Nanobody variants against a BolA-like protein from Thiotrichales

The target is a BolA-like protein from Thiotrichales. The site addressed by the binder, a nanobody, comprises a helical surface, a neighbouring sheet and the loop between them.

Target sequence: MTKEQLKDILENSLKNCSADVQSDDNVHFSATIIAEEFNDMPSKVKRQQLVYSKINKYILSGELHAIAMKTIATNEVK

Starting nanobody: EVQLVESGGGLVQAGGSLRLSCAASGFTFDYYVDGWYRQAPGKQRVVVASIDTFSSYFYANSVKGRFTISRDNAKNTVYLQMNSLKPEDTAVYYCARFQFYVEQYYSSWGQGTQVTVSS

The predicted pose of the binder on its target:
Amino acid sequence: MTKEQLKDILENSLKNCSADVQSDDNVHFSATIIAEEFNDMPSKVKRQQLVYSKINKYILSGELHAIAMKTIATNEVK
Amino acid sequence: EVQLVESGGGLVQAGGSLRLSCAASGFTFDYYVDGWYRQAPGKQRVVVASIDTFSSYFYANSVKGRFTISRDNAKNTVYLQMNSLKPEDTAVYYCARFQFYVEQYYSSWGQGTQVTVSS
């Protein structure tokens, strides 16, 4: 999986989402995810669970090994 | 940790049906994904179906329309209903639970149950 593929998956899975995805090896990823759905989710654990619910099939297939996430609600952007 | 025990495998004629069960016990985080994998002789273990705690599910193309994954939360058990079985479905079937907490996940696996589909 490429960082561009993961970016597209994230941005199409979450409402009004902007994702900045980085990877040096296309199996371990770092993502900053800004999404409108996080405005109603103050818990970072719940935000990450929502993201996992959109991408778990790639983890189960082995296409995605790890993702470090920074989850930012649109109302938290300064 | 979580322990997983599969059951329900066996020998069945092509076109037949089987229902696999995977009973889970032990500690589990509040978000997890249960999956059924299969491994045919000489091949890699591959996921065929999964279901998460929100009842979002996935099926591999080779089993869509024939297999149905489901879960009974009261029994902490996940099922795989396999209909219209074909000889290429012959494999050892494993259940797995992937637990997610923060930026980490952990997998637990059952011992496997043999499914043999005769032509």

Residues are numbered sequentially along each chain. All structures and mutational effects described here come from computation, not from laboratory measurement. Each variant is made from, and compared with, the best design so far, and only improvements are carried forward.

1. The first variant changes valine 33 to isoleucine in CDR1, where the valine rests against target Asn56 and Leu60. Predicted affinity is essentially unchanged, and valine stays. The pose shifts and isoleucine meets target Ile59 and Leu60, with contacts gained and lost elsewhere apparently balancing out.

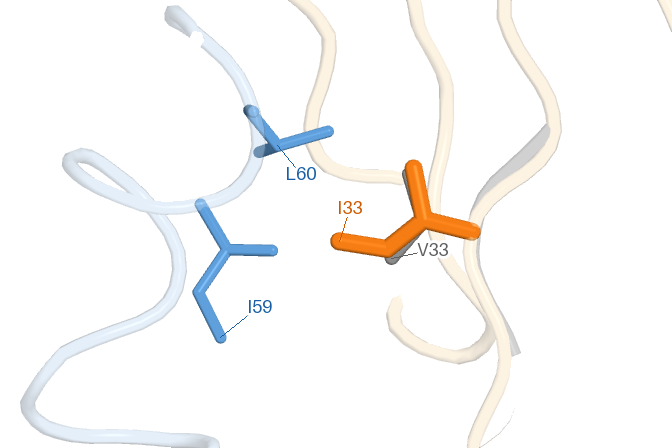
Valine 33 (gray) to isoleucine (orange), with target Ile59 and Leu60 (blue) and the old binder laid onto the new pose. The close-ups each come from a single predicted structure, whose polar contacts are dashed; the description keeps to bonds found in a majority of the models.

2. Mutating glutamine 104 to glycine removes a CDR3 side chain that only grazes target Tyr52. The predicted effect is positive, and the mutation is kept. Glycine makes little contact itself, but the binder resettles: its Tyr31 and Val33 reach target Ile59, and its Ser50 hydrogen-bonds to the backbone of target Leu60, while contacts with target Gln49 are lost. A more flexible loop may permit this shift.

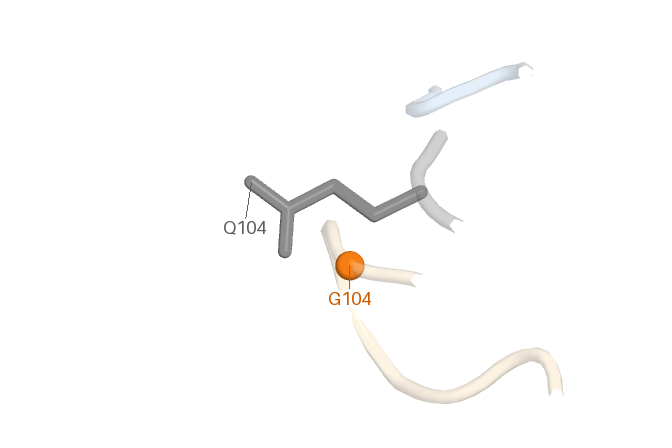
Glutamine 104 to glycine, with the old binder laid onto the new pose and no target residue near enough to draw.

3. The next mutation, tyrosine 31 to histidine, replaces a CDR1 ring lying against target Tyr52 and Ile59. Predicted affinity decreases sharply. No reliable pose emerges, but the smaller, more polar ring may cover this hydrophobic patch poorly.

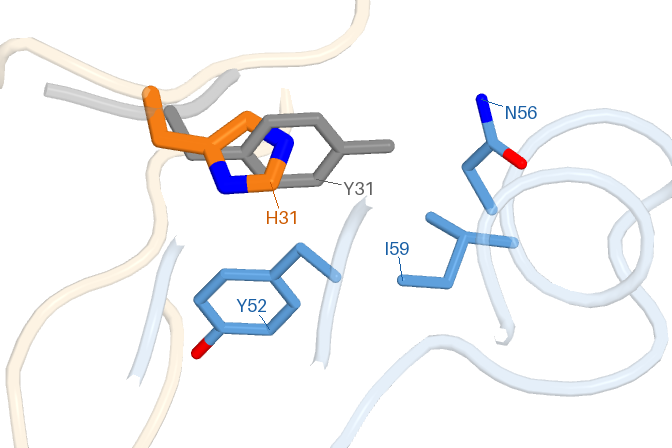
Tyrosine 31 to histidine, laid onto the earlier pose beside target Tyr52, Asn56 and Ile59.

4. This variant combines phenylalanine 58 to tyrosine in CDR2 with valine 102 to glycine in CDR3. The phenylalanine contacts target Leu60 and Ser61, while the valine skims target Lys44, Val45 and Gln48. The pair is predicted to bind far better, and both mutations are kept. Tyr58 retains the same partners, whereas the Gly102 backbone hydrogen-bonds to target Tyr52 and the backbone of target Met69. Glycine plausibly lets the loop approach the strand, although neither mutation is tested alone.

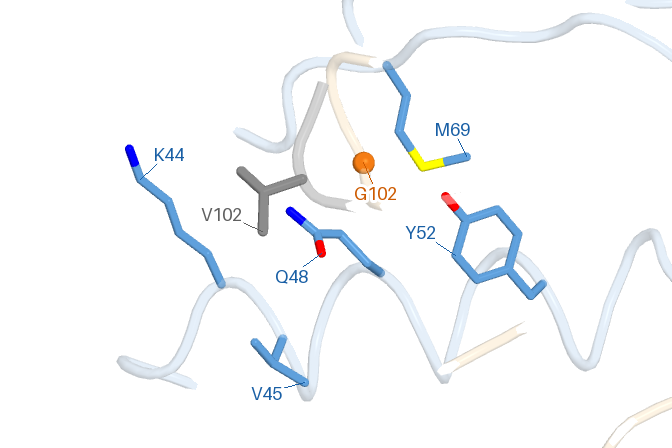
Valine 102 to glycine, with target Lys44, Val45, Gln48, Tyr52 and Met69.

5. Changing phenylalanine 54 to valine shortens a CDR2 side chain that covers target Gln49, Tyr52 and Ser53. The variant is expected to be a weaker binder. Valine, probably too short to reach the helix, makes no lasting contact, and new interactions between binder Tyr37 and target His65 do not compensate.

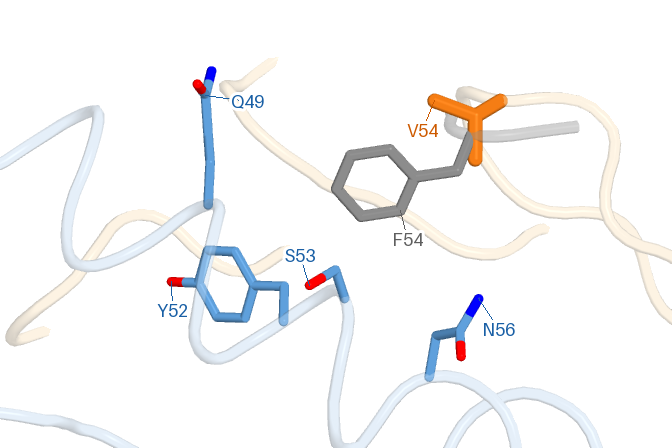
Phenylalanine 54 to valine, with target Gln49, Tyr52, Ser53 and Asn56.

6. Glycine 102 to phenylalanine adds a ring where the binder's backbone bonds to target Tyr52 and Met69. The predicted effect is strongly negative. Both hydrogen bonds disappear and the new residue merely brushes target Gln48, suggesting that its bulk holds the loop away.

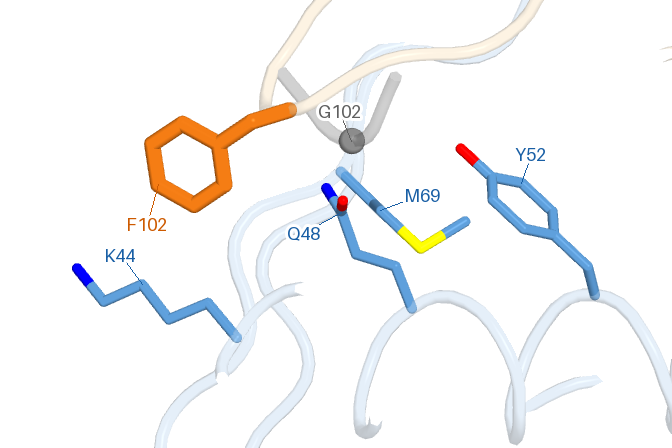
Glycine 102 to phenylalanine, with target Lys44, Gln48, Tyr52 and Met69.

7. Two aromatic residues change together, tyrosine 31 to tryptophan and tyrosine 58 to phenylalanine. The first tyrosine touches target Tyr52 and Ile59, the second Leu60 and Ser61. This variant is predicted to bind far worse. Its placement is too uncertain to assign contacts. Earlier designs accommodate Phe58, so an oversized tryptophan is a plausible cause, but the two effects cannot be separated.

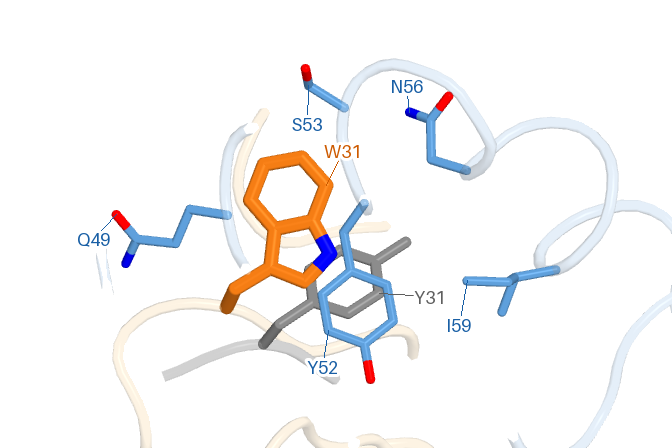
Tyrosine 31 to tryptophan, with target Gln49, Tyr52, Ser53, Asn56 and Ile59.

8. Glycine 102 to proline alters the backbone that bonds to target Tyr52 and Met69. Predicted affinity decreases greatly. Proline leans on target Gln48 but forms neither bond, probably because it restricts the loop's shape and lacks an amide hydrogen.

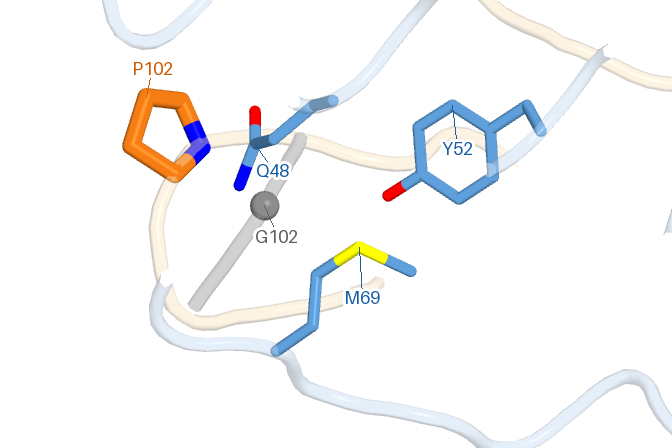
Glycine 102 to proline, with target Gln48, Tyr52 and Met69.

9. Glycine 102 to leucine is paired with tyrosine 105 to isoleucine, also in CDR3. The glycine bonds to target Tyr52 and Met69, and the tyrosine spans His28, Ala66, Ile67 and Ala68 on the target's sheet. A much weaker binder is expected. Leucine loses both bonds, isoleucine retains only Ala66, and binder Phe100 leaves target His65 and Ile67. The pair seems to disturb the seating of CDR3.

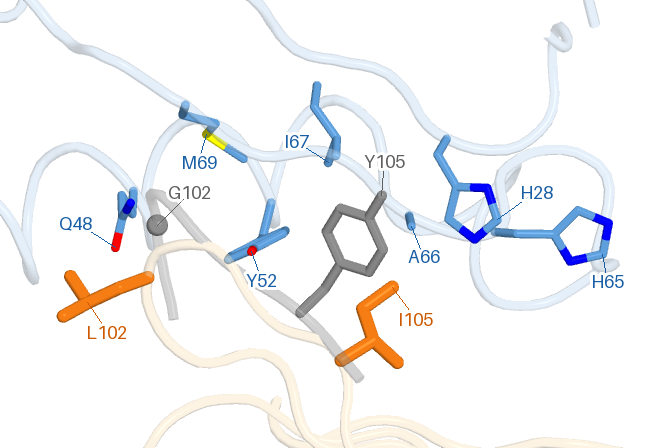
Glycine 102 to leucine and tyrosine 105 to isoleucine, with target residues including Tyr52, Ala66 and Met69.

10. Tyrosine 58 to threonine removes the ring resting on target Leu60 and Ser61. The predicted effect is negative and large. Threonine meets target Lys57 instead, and the pose shifts, separating binder Tyr31 and Val33 from target Ile59 and breaking the bond from binder Ser50 to target Leu60. The ring probably helps hold the binder's orientation.

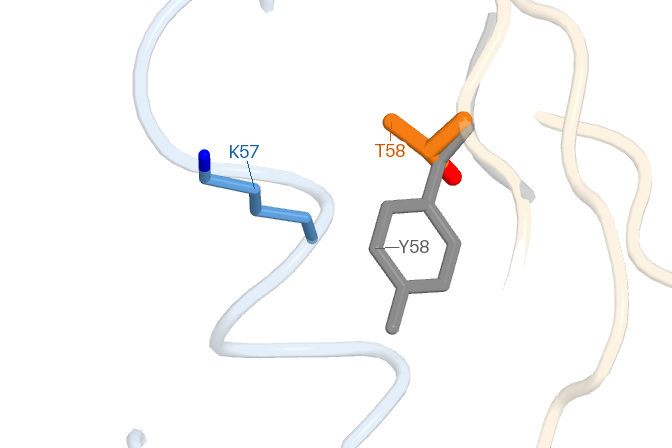
Tyrosine 58 to threonine, with target Lys57 and the old binder laid onto the new pose.

11. Glycine 102 to tryptophan and tyrosine 105 to alanine change the residues that engage target Tyr52 and Met69 and the sheet around Ala66, respectively. Predicted affinity decreases steeply. Tryptophan preserves the Met69 backbone bond but not the Tyr52 bond, and alanine reaches only Ala66. Binder Phe98 and Phe100 also lose target His65, so the cost may be spread across the loop.

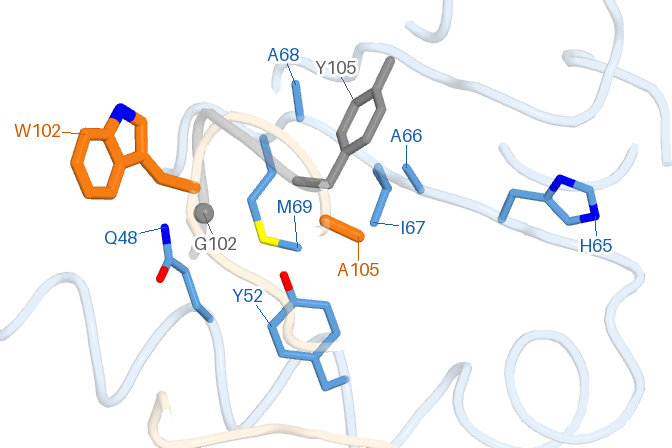
Glycine 102 to tryptophan and tyrosine 105 to alanine, with target residues including Tyr52, Ala66 and Met69.

12. Phenylalanine 98 to leucine accompanies tyrosine 105 to serine, replacing CDR3 rings that lie on target His65 and the target's sheet, respectively. The predicted effect is roughly neutral, and neither mutation is kept. Both new residues make only glancing contacts, and binder Glu103 loses target Lys70. The contacts do not explain this tolerance, but neither ring appears indispensable.

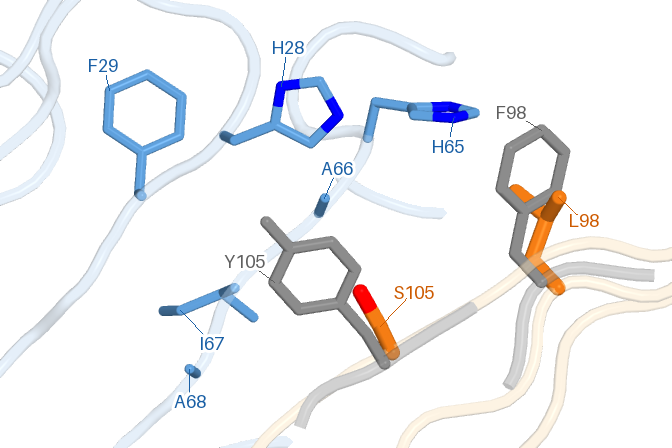
Phenylalanine 98 to leucine and tyrosine 105 to serine, with target residues including His28, His65, Ala66 and Ile67.

13. Serine 50 to leucine enlarges a CDR2 residue that touches target Leu60 and hydrogen-bonds to its backbone. The variant is predicted to bind much worse. It cannot be placed with confidence; leucine lacks the bonding hydroxyl and may also crowd the interface.

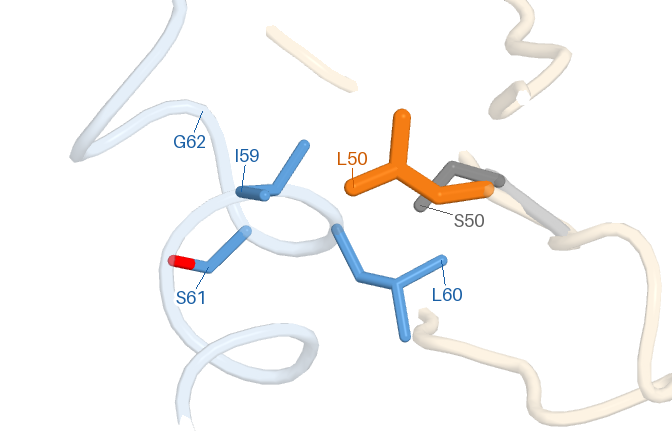
Serine 50 to leucine, laid onto the earlier pose beside target Ile59, Leu60, Ser61 and Gly62.

14. Phenylalanine 98 to arginine puts a long, charged side chain in place of the ring against target His65. Predicted affinity increases, making this the best design so far. Arginine hydrogen-bonds to the backbones of target Ile59, Leu64 and His65. Its guanidinium group can serve several carbonyls at once, which likely outweighs the packing lost by binder Val33 and Phe100.

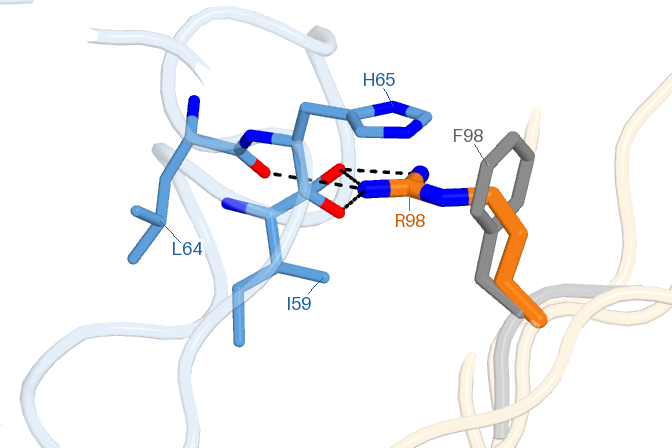
Phenylalanine 98 to arginine, with target Ile59, Leu64 and His65.

15. Arginine 98 to lysine is combined with tyrosine 105 to glutamate. The arginine bonds to target Ile59, Leu64 and His65, while the tyrosine covers the sheet. The result is expected to be a far weaker binder. Lysine finds no stable partner and glutamate touches only target Ala66. Positive charge alone seems insufficient to preserve the bonds, although glutamate may share responsibility for the decline.

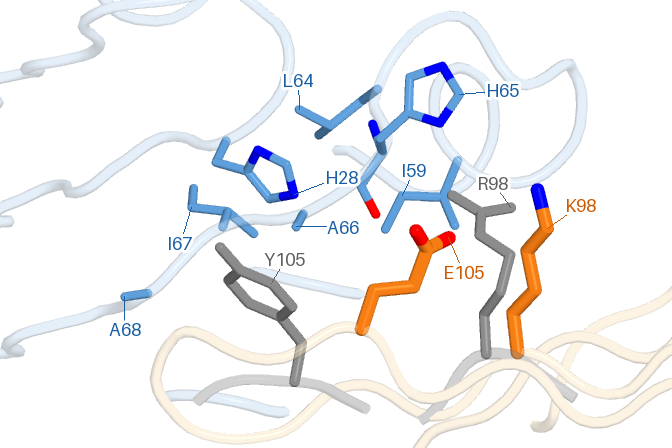
Arginine 98 to lysine and tyrosine 105 to glutamate, with target residues including Ile59, Leu64, His65 and Ala66.

16. Phenylalanine 54 to lysine replaces the ring over target Gln49, Tyr52 and Ser53. The predicted effect is negative. Lysine does not settle on the target, although binder Val33 regains target Ile59. Together with the valine variant, this suggests that the helix prefers a broad, flat partner.

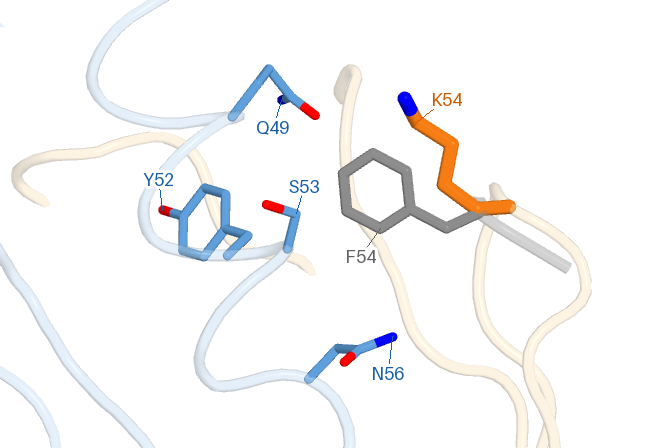
Phenylalanine 54 to lysine, with target Gln49, Tyr52, Ser53 and Asn56.

The best design overall is variant 14, which is predicted to bind far better than the starting nanobody. It carries phenylalanine 58 to tyrosine, phenylalanine 98 to arginine, valine 102 to glycine and glutamine 104 to glycine.

Final sequence: EVQLVESGGGLVQAGGSLRLSCAASGFTFDYYVDGWYRQAPGKQRVVVASIDTFSSYYYANSVKGRFTISRDNAKNTVYLQMNSLKPEDTAVYYCARRQFYGEGYYSSWGQGTQVTVSS

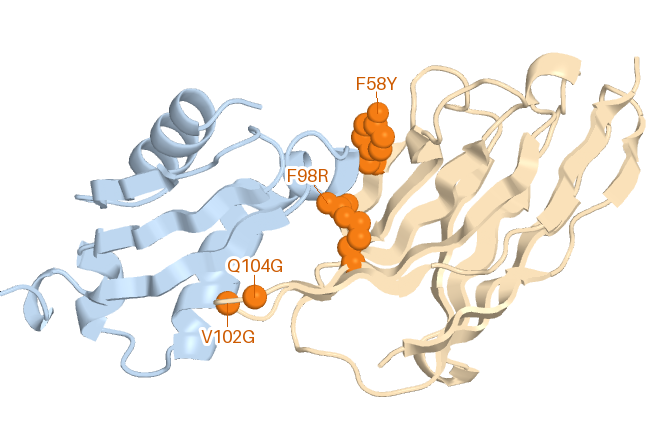
The final complex, with the target pale blue, the binder pale orange and the side chains that differ from the start as orange spheres.

Against this target, the predictions favor aromatic side chains along the helical surface: binder Tyr31 on target Tyr52 and Ile59, binder Phe54 on target Gln49, Tyr52 and Ser53, and binder Tyr58 on target Leu60 and Ser61. Binder Phe100 also lies against this surface, though it is never varied.

They also favor hydrogen bonds to the target's backbone, supplied by a small serine at binder position 50, arginine at 98 and the main chain of glycine at 102, with a second glycine at 104 probably easing the loop's fit. Position 105 can lose its ring, at least when serine there accompanies leucine at 98. The binder changes to avoid, on these predictions, are bulky residues or proline at 102, leucine at 50, histidine and possibly tryptophan at 31, and removal of the ring at 54 or 58.